Mutating a minibinder against an antirepressor C-terminal domain-containing protein from Nostocaceae

Target sequence: MTENIANVDLTPTKIALRLSESVNSRVSNRQVNQLLEQLGLQKKLKSRKGKSKWQLTEKGQKYGRVYLVTNTNGNWSGNQIKWSEEVINLLQQEPTRLTA

Starting binder, 77 residues: SADEQLMRMYGSKRARRRAAKRLLRRALRKGKASKKFIRFLRELRRKAGKMSTKDFIRLHDYDRDHVNDLPGPDDDD

The site spans the target's helices (including T13, K14, L17, N29 and R30), strands (S52, W54, V69 and Q80) and loops (T11, R26, N71 and W76). Every structure and binding outcome here is computed rather than measured. Each round mutates the best design so far, initially the starting binder, and is judged against it.

Round 1. How would R to N at position 64 and D to M at position 69 change engagement with the target? Prediction: Engagement stays about the same, and neither mutation is kept. In binder helix 4, R64 hydrogen-bonds to target N29 but lies near the like-charged target R26; asparagine only grazes N29. Binder D69 forms a salt bridge with target K44 and a hydrogen bond to target W54, whereas methionine rests against target K44, S52, K53 and W54. New packing and reduced repulsion may offset the lost polar bonds.

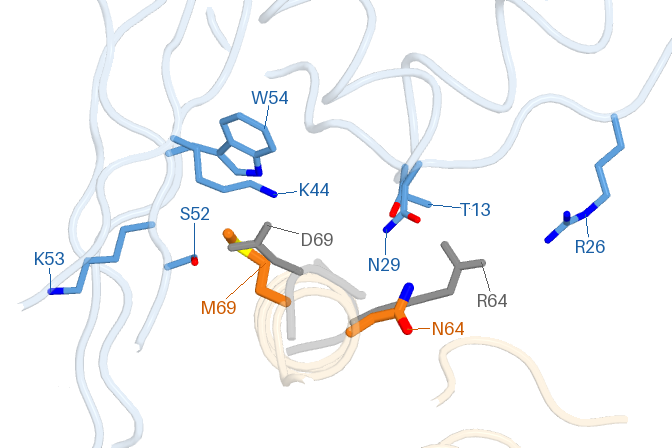
Binder D69 to M and R64 to N near target R26, N29, K44 and W54, with old side chains gray, new ones orange and target residues blue. These views use one predicted model apiece and draw its polar contacts as dashes; the text counts only contacts that most of the models share.

Round 2. F to G at position 40: keep or toss? Prediction: Either, as binding is essentially unaffected; F40 stays. In binder helix 3, its ring lies against target N71 and W76, while glycine scarcely reaches N71. The contacts do not explain why losing this packing costs so little.

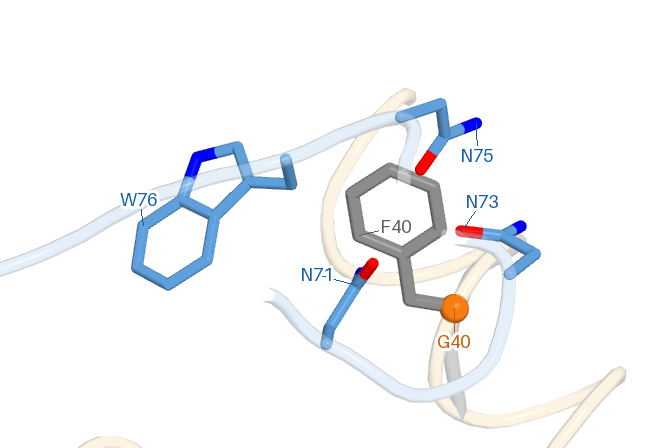
Binder F40 to G, beside target N71, N73, N75 and W76.

Round 3. What is the binding consequence of R to P at position 64 with D to N at position 69? Prediction: Greatly reduced binding, so both are dropped. The original helix 4 residues bond to target N29, K44 and W54, but the variant cannot be placed reliably. Since both positions accept substitutions in round 1, proline's tendency to break helices is a plausible cause, though it is not tested alone.

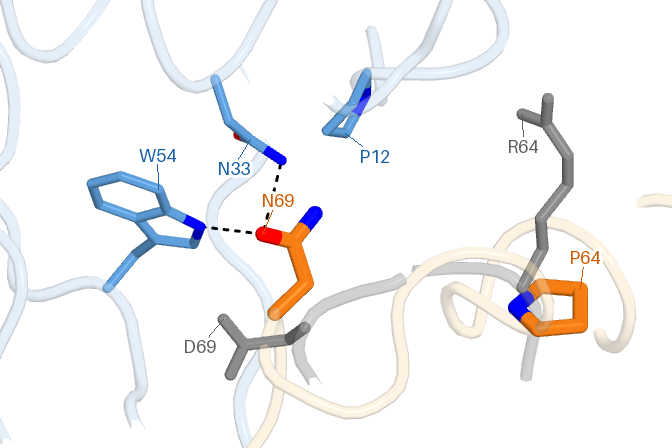
Binder D69 to N and R64 to P, with the earlier binder superimposed, near target P12, N33 and W54.

Round 4. How would F to Y at position 37 and D to M at position 61 change engagement? Prediction: Engagement weakens, and neither is kept. Binder F37, in helix 3, leans on target W76, and binder D61, in helix 4, hydrogen-bonds to target T11 and T13. The variant's placement is uncertain. Methionine cannot match aspartate as a partner for threonine hydroxyls, which may account for the decline, although the tyrosine could contribute.

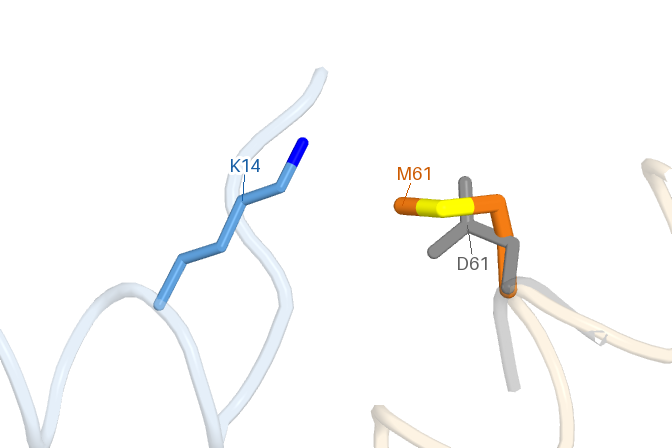
Binder D61 to M, with the earlier binder superimposed, near target K14.

Round 5. D to H at position 3 and D to A at position 74: keep or toss? Prediction: Toss; binding worsens. Binder D3, in helix 1, forms a salt bridge with target K14, as binder D74, in the tail loop, does with target R30. No dependable bound arrangement emerges for the variant. Removing acids that face basic residues probably hurts, but their separate effects are unknown.

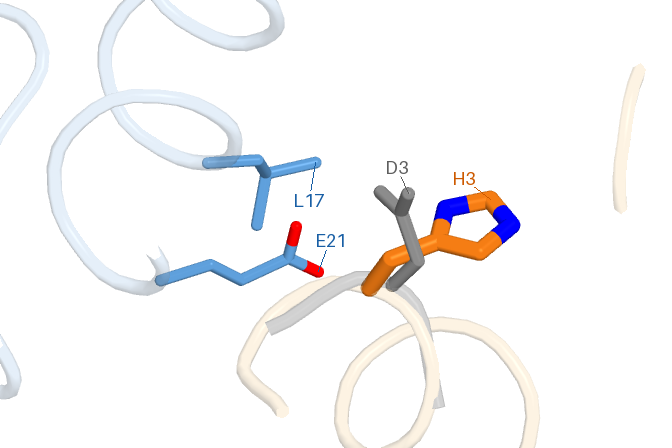
Binder D3 to H, with the earlier binder superimposed, near target L17 and E21.

Round 6. What does D to A at position 63 mean for binding? Prediction: Greatly enhanced binding, making this the best design so far. Neither residue at this helix 4 position touches the target consistently, so direct contacts do not explain the gain. Alanine favors helices and removes a charge from an aspartate-rich stretch, so it may steady the helix that presents binder D61 and D65.

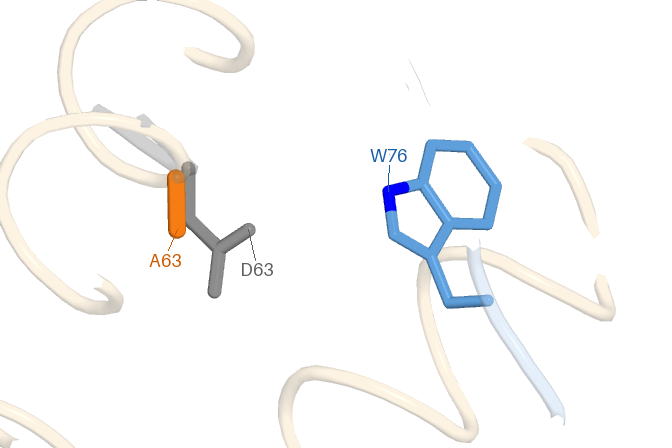
Binder D63 to A, shown with target W76.

Round 7. How would D to L at position 61 and D to Y at position 65 change engagement? Prediction: Engagement weakens sharply, and both are discarded. In binder helix 4, D61 hydrogen-bonds to target T11 and T13, while D65 sits against target P12 and hydrogen-bonds to target N29 and N33. The variant has no trustworthy placement. Larger, more hydrophobic side chains seem ill suited to this polar patch, though either mutation could be responsible.

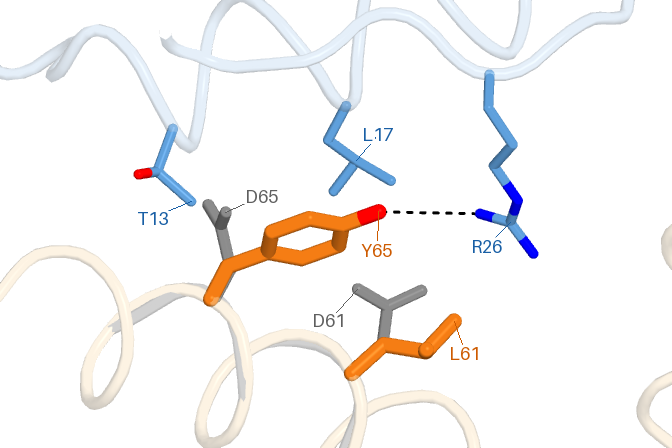
Binder D65 to Y and D61 to L, with the earlier binder superimposed, near target T13, L17 and R26.

Round 8. E to Q at position 43: keep or toss? Prediction: Either, since binding hardly changes; E43 stays. From binder helix 3, glutamate hydrogen-bonds to target N71 and N73, and glutamine retains the bond to N71. The charge and the N73 bond therefore appear dispensable.

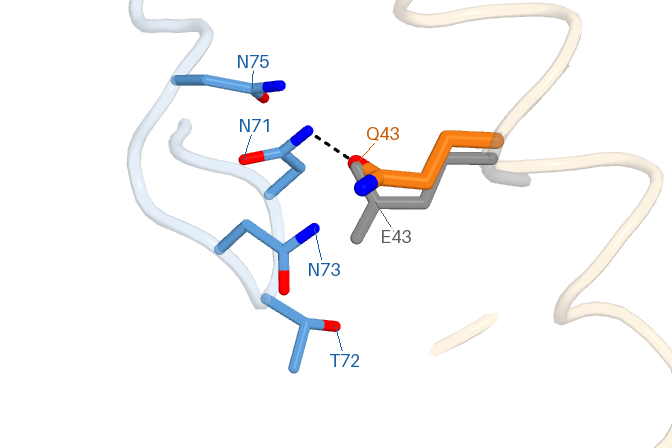
Binder E43 to Q, beside target N71, T72, N73 and N75.

Round 9. What is the binding consequence of E to K at position 43 with D to H at position 65? Prediction: Much reduced binding, so neither is carried forward. Beforehand, binder E43 bonds to target N71 and N73, and binder D65 to target N29 and N33; afterward, the pose is too uncertain to read. Round 8 suggests that the charge of E43 is expendable, leaving charge reversal there or the change at position 65 as likely causes.

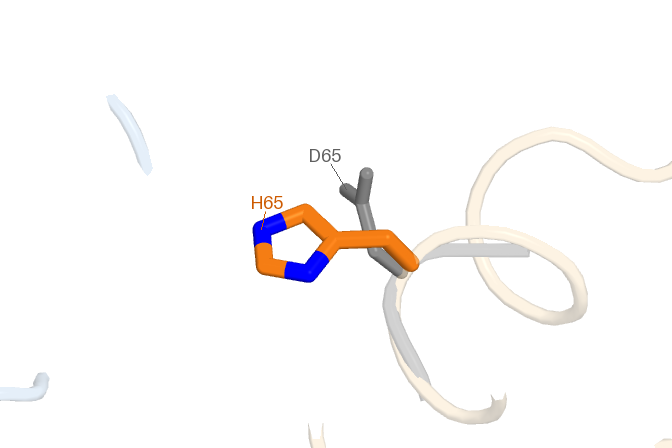
Binder D65 to H, with the earlier binder superimposed and no target residue near enough to draw.

Round 10. How would L to R at position 6 change engagement? Prediction: Engagement weakens severely, so L6 stays. In binder helix 1, leucine nestles against target K14 and L17. Arginine makes no lasting target contact, and the binder adopts a different pose. A positive charge probably fits poorly on a surface formed by a leucine and a lysine.

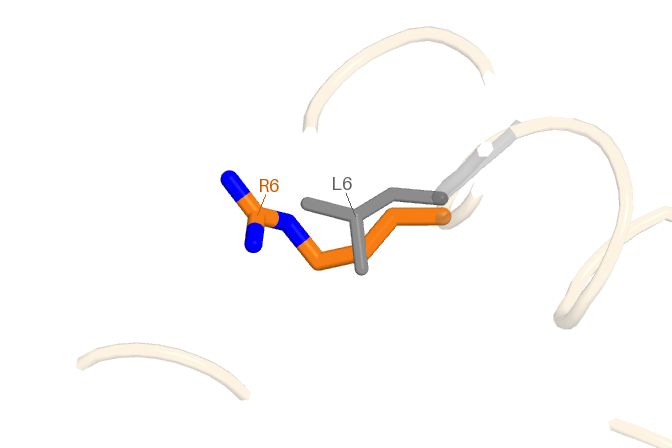
Binder L6 to R, with the earlier binder superimposed and no target residue within drawing range.

Round 11. Q to Y at position 5 and D to W at position 65: keep or toss? Prediction: Toss; binding is far worse. Binder Q5, in helix 1, only brushes target L17 and E21, whereas tyrosine packs against L17. Tryptophan at binder position 65 lies against target P12 and W54 but lacks aspartate's hydrogen bonds to target N29 and N33. With rounds 7 and 9, this suggests that rings suit position 65 poorly, although each comes with another mutation.

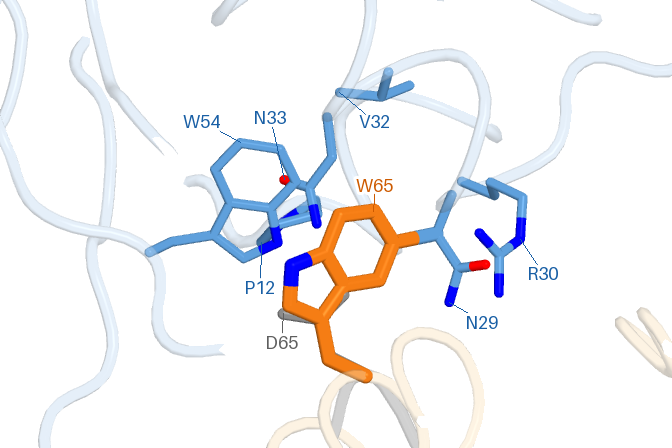
Binder D65 to W, among target P12, N29, N33 and W54.

Round 12. What do R to T at position 39 and Y to A at position 62 mean for binding? Prediction: Enhanced binding, and both join the best design so far. Binder position 39, in helix 3, has no consistent target contact either way. In helix 4, Y62 covers target V69, W76, G78 and Q80 and hydrogen-bonds to W76, while alanine touches only V69. Binder H66 now meets target W76, and binder D65 trades its contacts with target P12 and N33 for a hydrogen bond to target Q80. The small side chain may let the helix settle differently, but neither mutation can take sole credit.

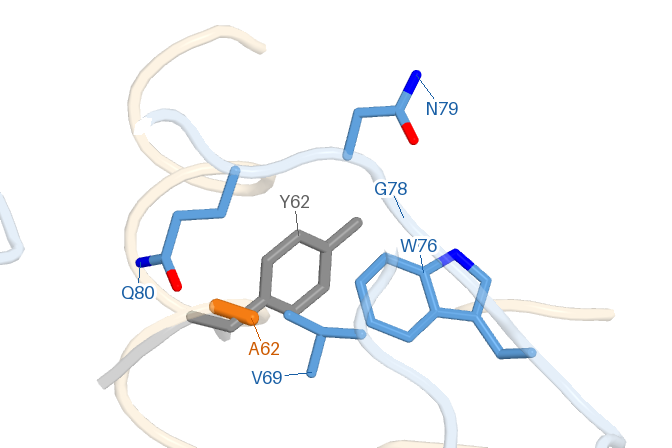
Binder Y62 to A, beside target V69, W76, G78 and Q80.

Round 13. How would R to M at position 58 and A to I at position 62 change engagement? Prediction: Engagement weakens greatly, and both are dropped. In binder helix 4, R58 hydrogen-bonds to the backbone of target T70, whereas methionine merely skims target Q80. Isoleucine reaches beyond target V69 to W76, G78 and Q80, yet binder A2, L59 and D61 lose packing against target R18, N71 and T11, respectively. The missing hydrogen bond, a shifted helix or both may be responsible.

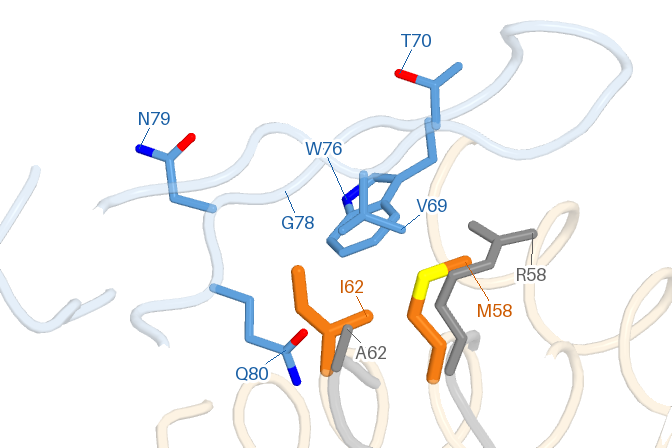
Binder A62 to I and R58 to M, near target V69, T70, W76 and Q80.

Round 14. A to L at position 62: keep or toss? Prediction: Toss; binding worsens sharply. Leucine keeps alanine's contact with target V69 and adds target W76 and G78, so extra contact alone is no advantage. This isolated mutation suggests that a branched side chain fits badly here. Size cannot be the whole explanation, since the design carrying the larger tyrosine trails by less in round 12.

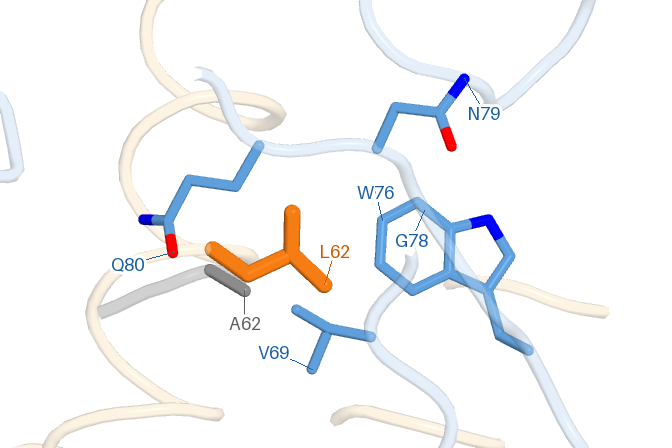
Binder A62 to L, beside target V69, W76 and G78.

Round 15. What is the binding consequence of D to L at position 61 with A to L at position 62? Prediction: Greatly reduced binding, so neither is kept. Binder D61 hydrogen-bonds to target T11, T13 and Q80, and binder A62 touches target V69; the variant cannot be positioned with confidence. Leucine's side chain cannot make those bonds, but L62 is already damaging alone, so the cost at position 61 remains unclear.

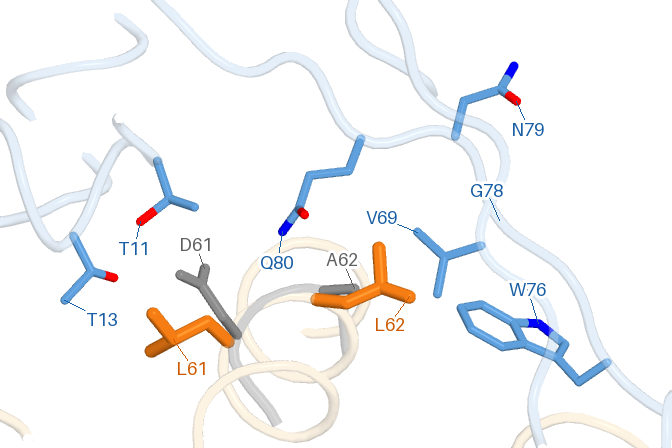
Binder D61 to L and A62 to L, near target T11, T13, V69 and Q80.

Round 16. How would D to Q at position 69 and D to E at position 74 change engagement? Prediction: Engagement strengthens, and both enter the best design so far. Binder D69 by now only grazes target S52, K53 and W54. Q69 makes a backbone hydrogen bond with S52, bonds to the backbone of W54 and packs against that tryptophan. Binder E74 preserves the packing and salt bridge with target R30, and binder D77 gains a salt bridge with target R26. Longer side chains may improve reach, though their contributions are not separated.

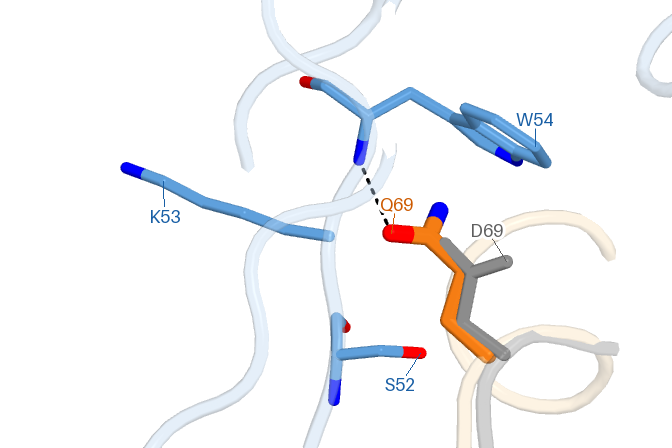
Binder D69 to Q, beside target S52, K53 and W54.

Round 17. L to M at position 6 and D to E at position 76: keep or toss? Prediction: Toss; binding worsens. Methionine retains leucine's packing against target K14 and L17 and adds target T13. In the binder's tail, D76 lightly touches target R30, and glutamate is similarly marginal near target S28 and R30. Binder D61 loses its hydrogen bond to target Q80, which may matter, but the contacts single out neither mutation.

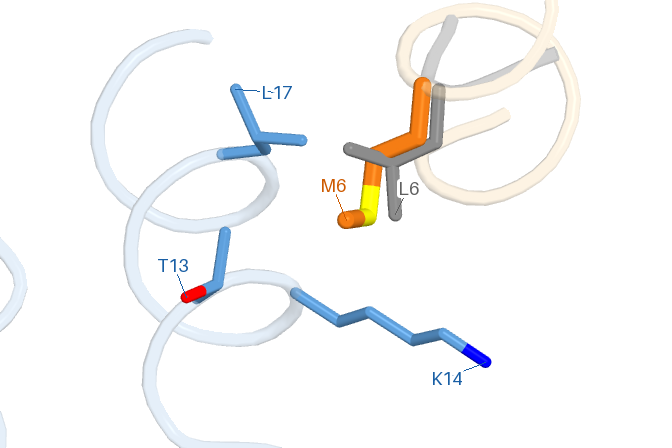
Binder L6 to M, beside target T13, K14 and L17.

Round 18. What do F to G at position 40 and R to K at position 64 mean for binding? Prediction: Reduced binding, so both are discarded. Glycine again gives up packing against target N71 and W76. Binder R64 sits near target R26, while lysine makes only glancing contact with target T13 and N29. Binder R58 also loses its bond to target T70, and binder E74 its salt bridge with target R30. Given round 2, either the lysine is costly or F40 matters more in this setting.

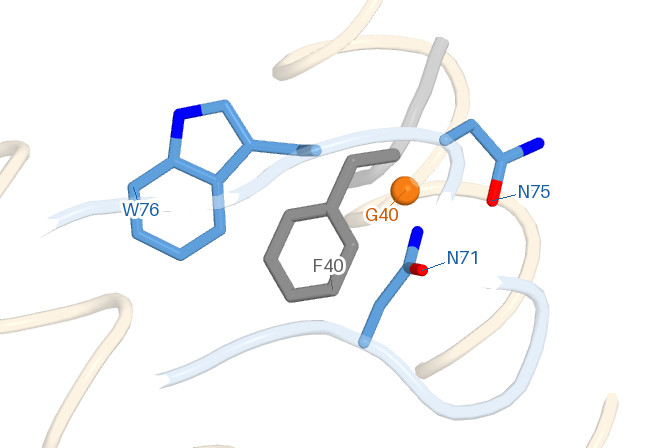
Binder F40 to G, beside target N71, N75 and W76.

The best design overall comes from round 16 and is predicted to bind far better than the start. It carries R to T at position 39, Y to A at 62, D to A at 63, D to Q at 69 and D to E at 74.

Final sequence: SADEQLMRMYGSKRARRRAAKRLLRRALRKGKASKKFITFLRELRRKAGKMSTKDFIRLHDAARDHVNQLPGPEDDD

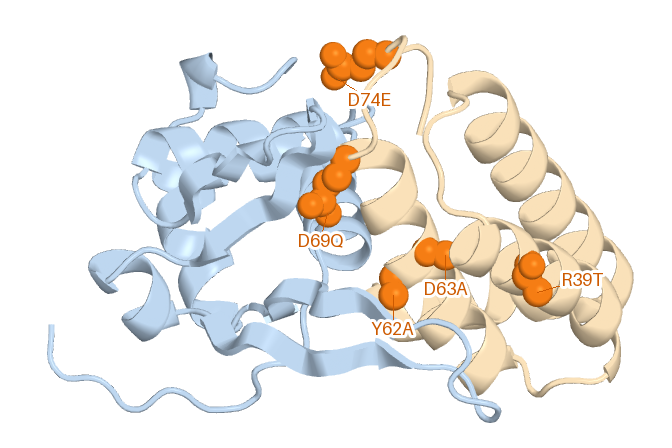
The whole final complex, with the target pale blue, the binder pale orange and side chains that differ from the start as orange spheres.

The predictions favor a binder whose helix 4 supplies well-placed polar groups: R58 for the backbone of target T70, D61 for target T11, T13 and Q80, D65 for target Q80, and Q69 for target S52 and W54. Support for these comes from paired mutations. Single mutations more directly favor alanine over leucine at binder position 62, facing target V69, and alanine over aspartate at position 63.

Around that helix, the models favor hydrophobic binder L6 against target K14 and L17, and acidic side chains at binder positions 3, 74 and 77 for target K14, R30 and R26, respectively. The rings of binder F37, F40 and H66 meet target W76, although F40 is dispensable in the starting design. The predictions argue against arginine at binder position 6 and leucine at 62 and, less conclusively, against isoleucine at 62, hydrophobic replacements at 61, proline at 64 and rings at 65.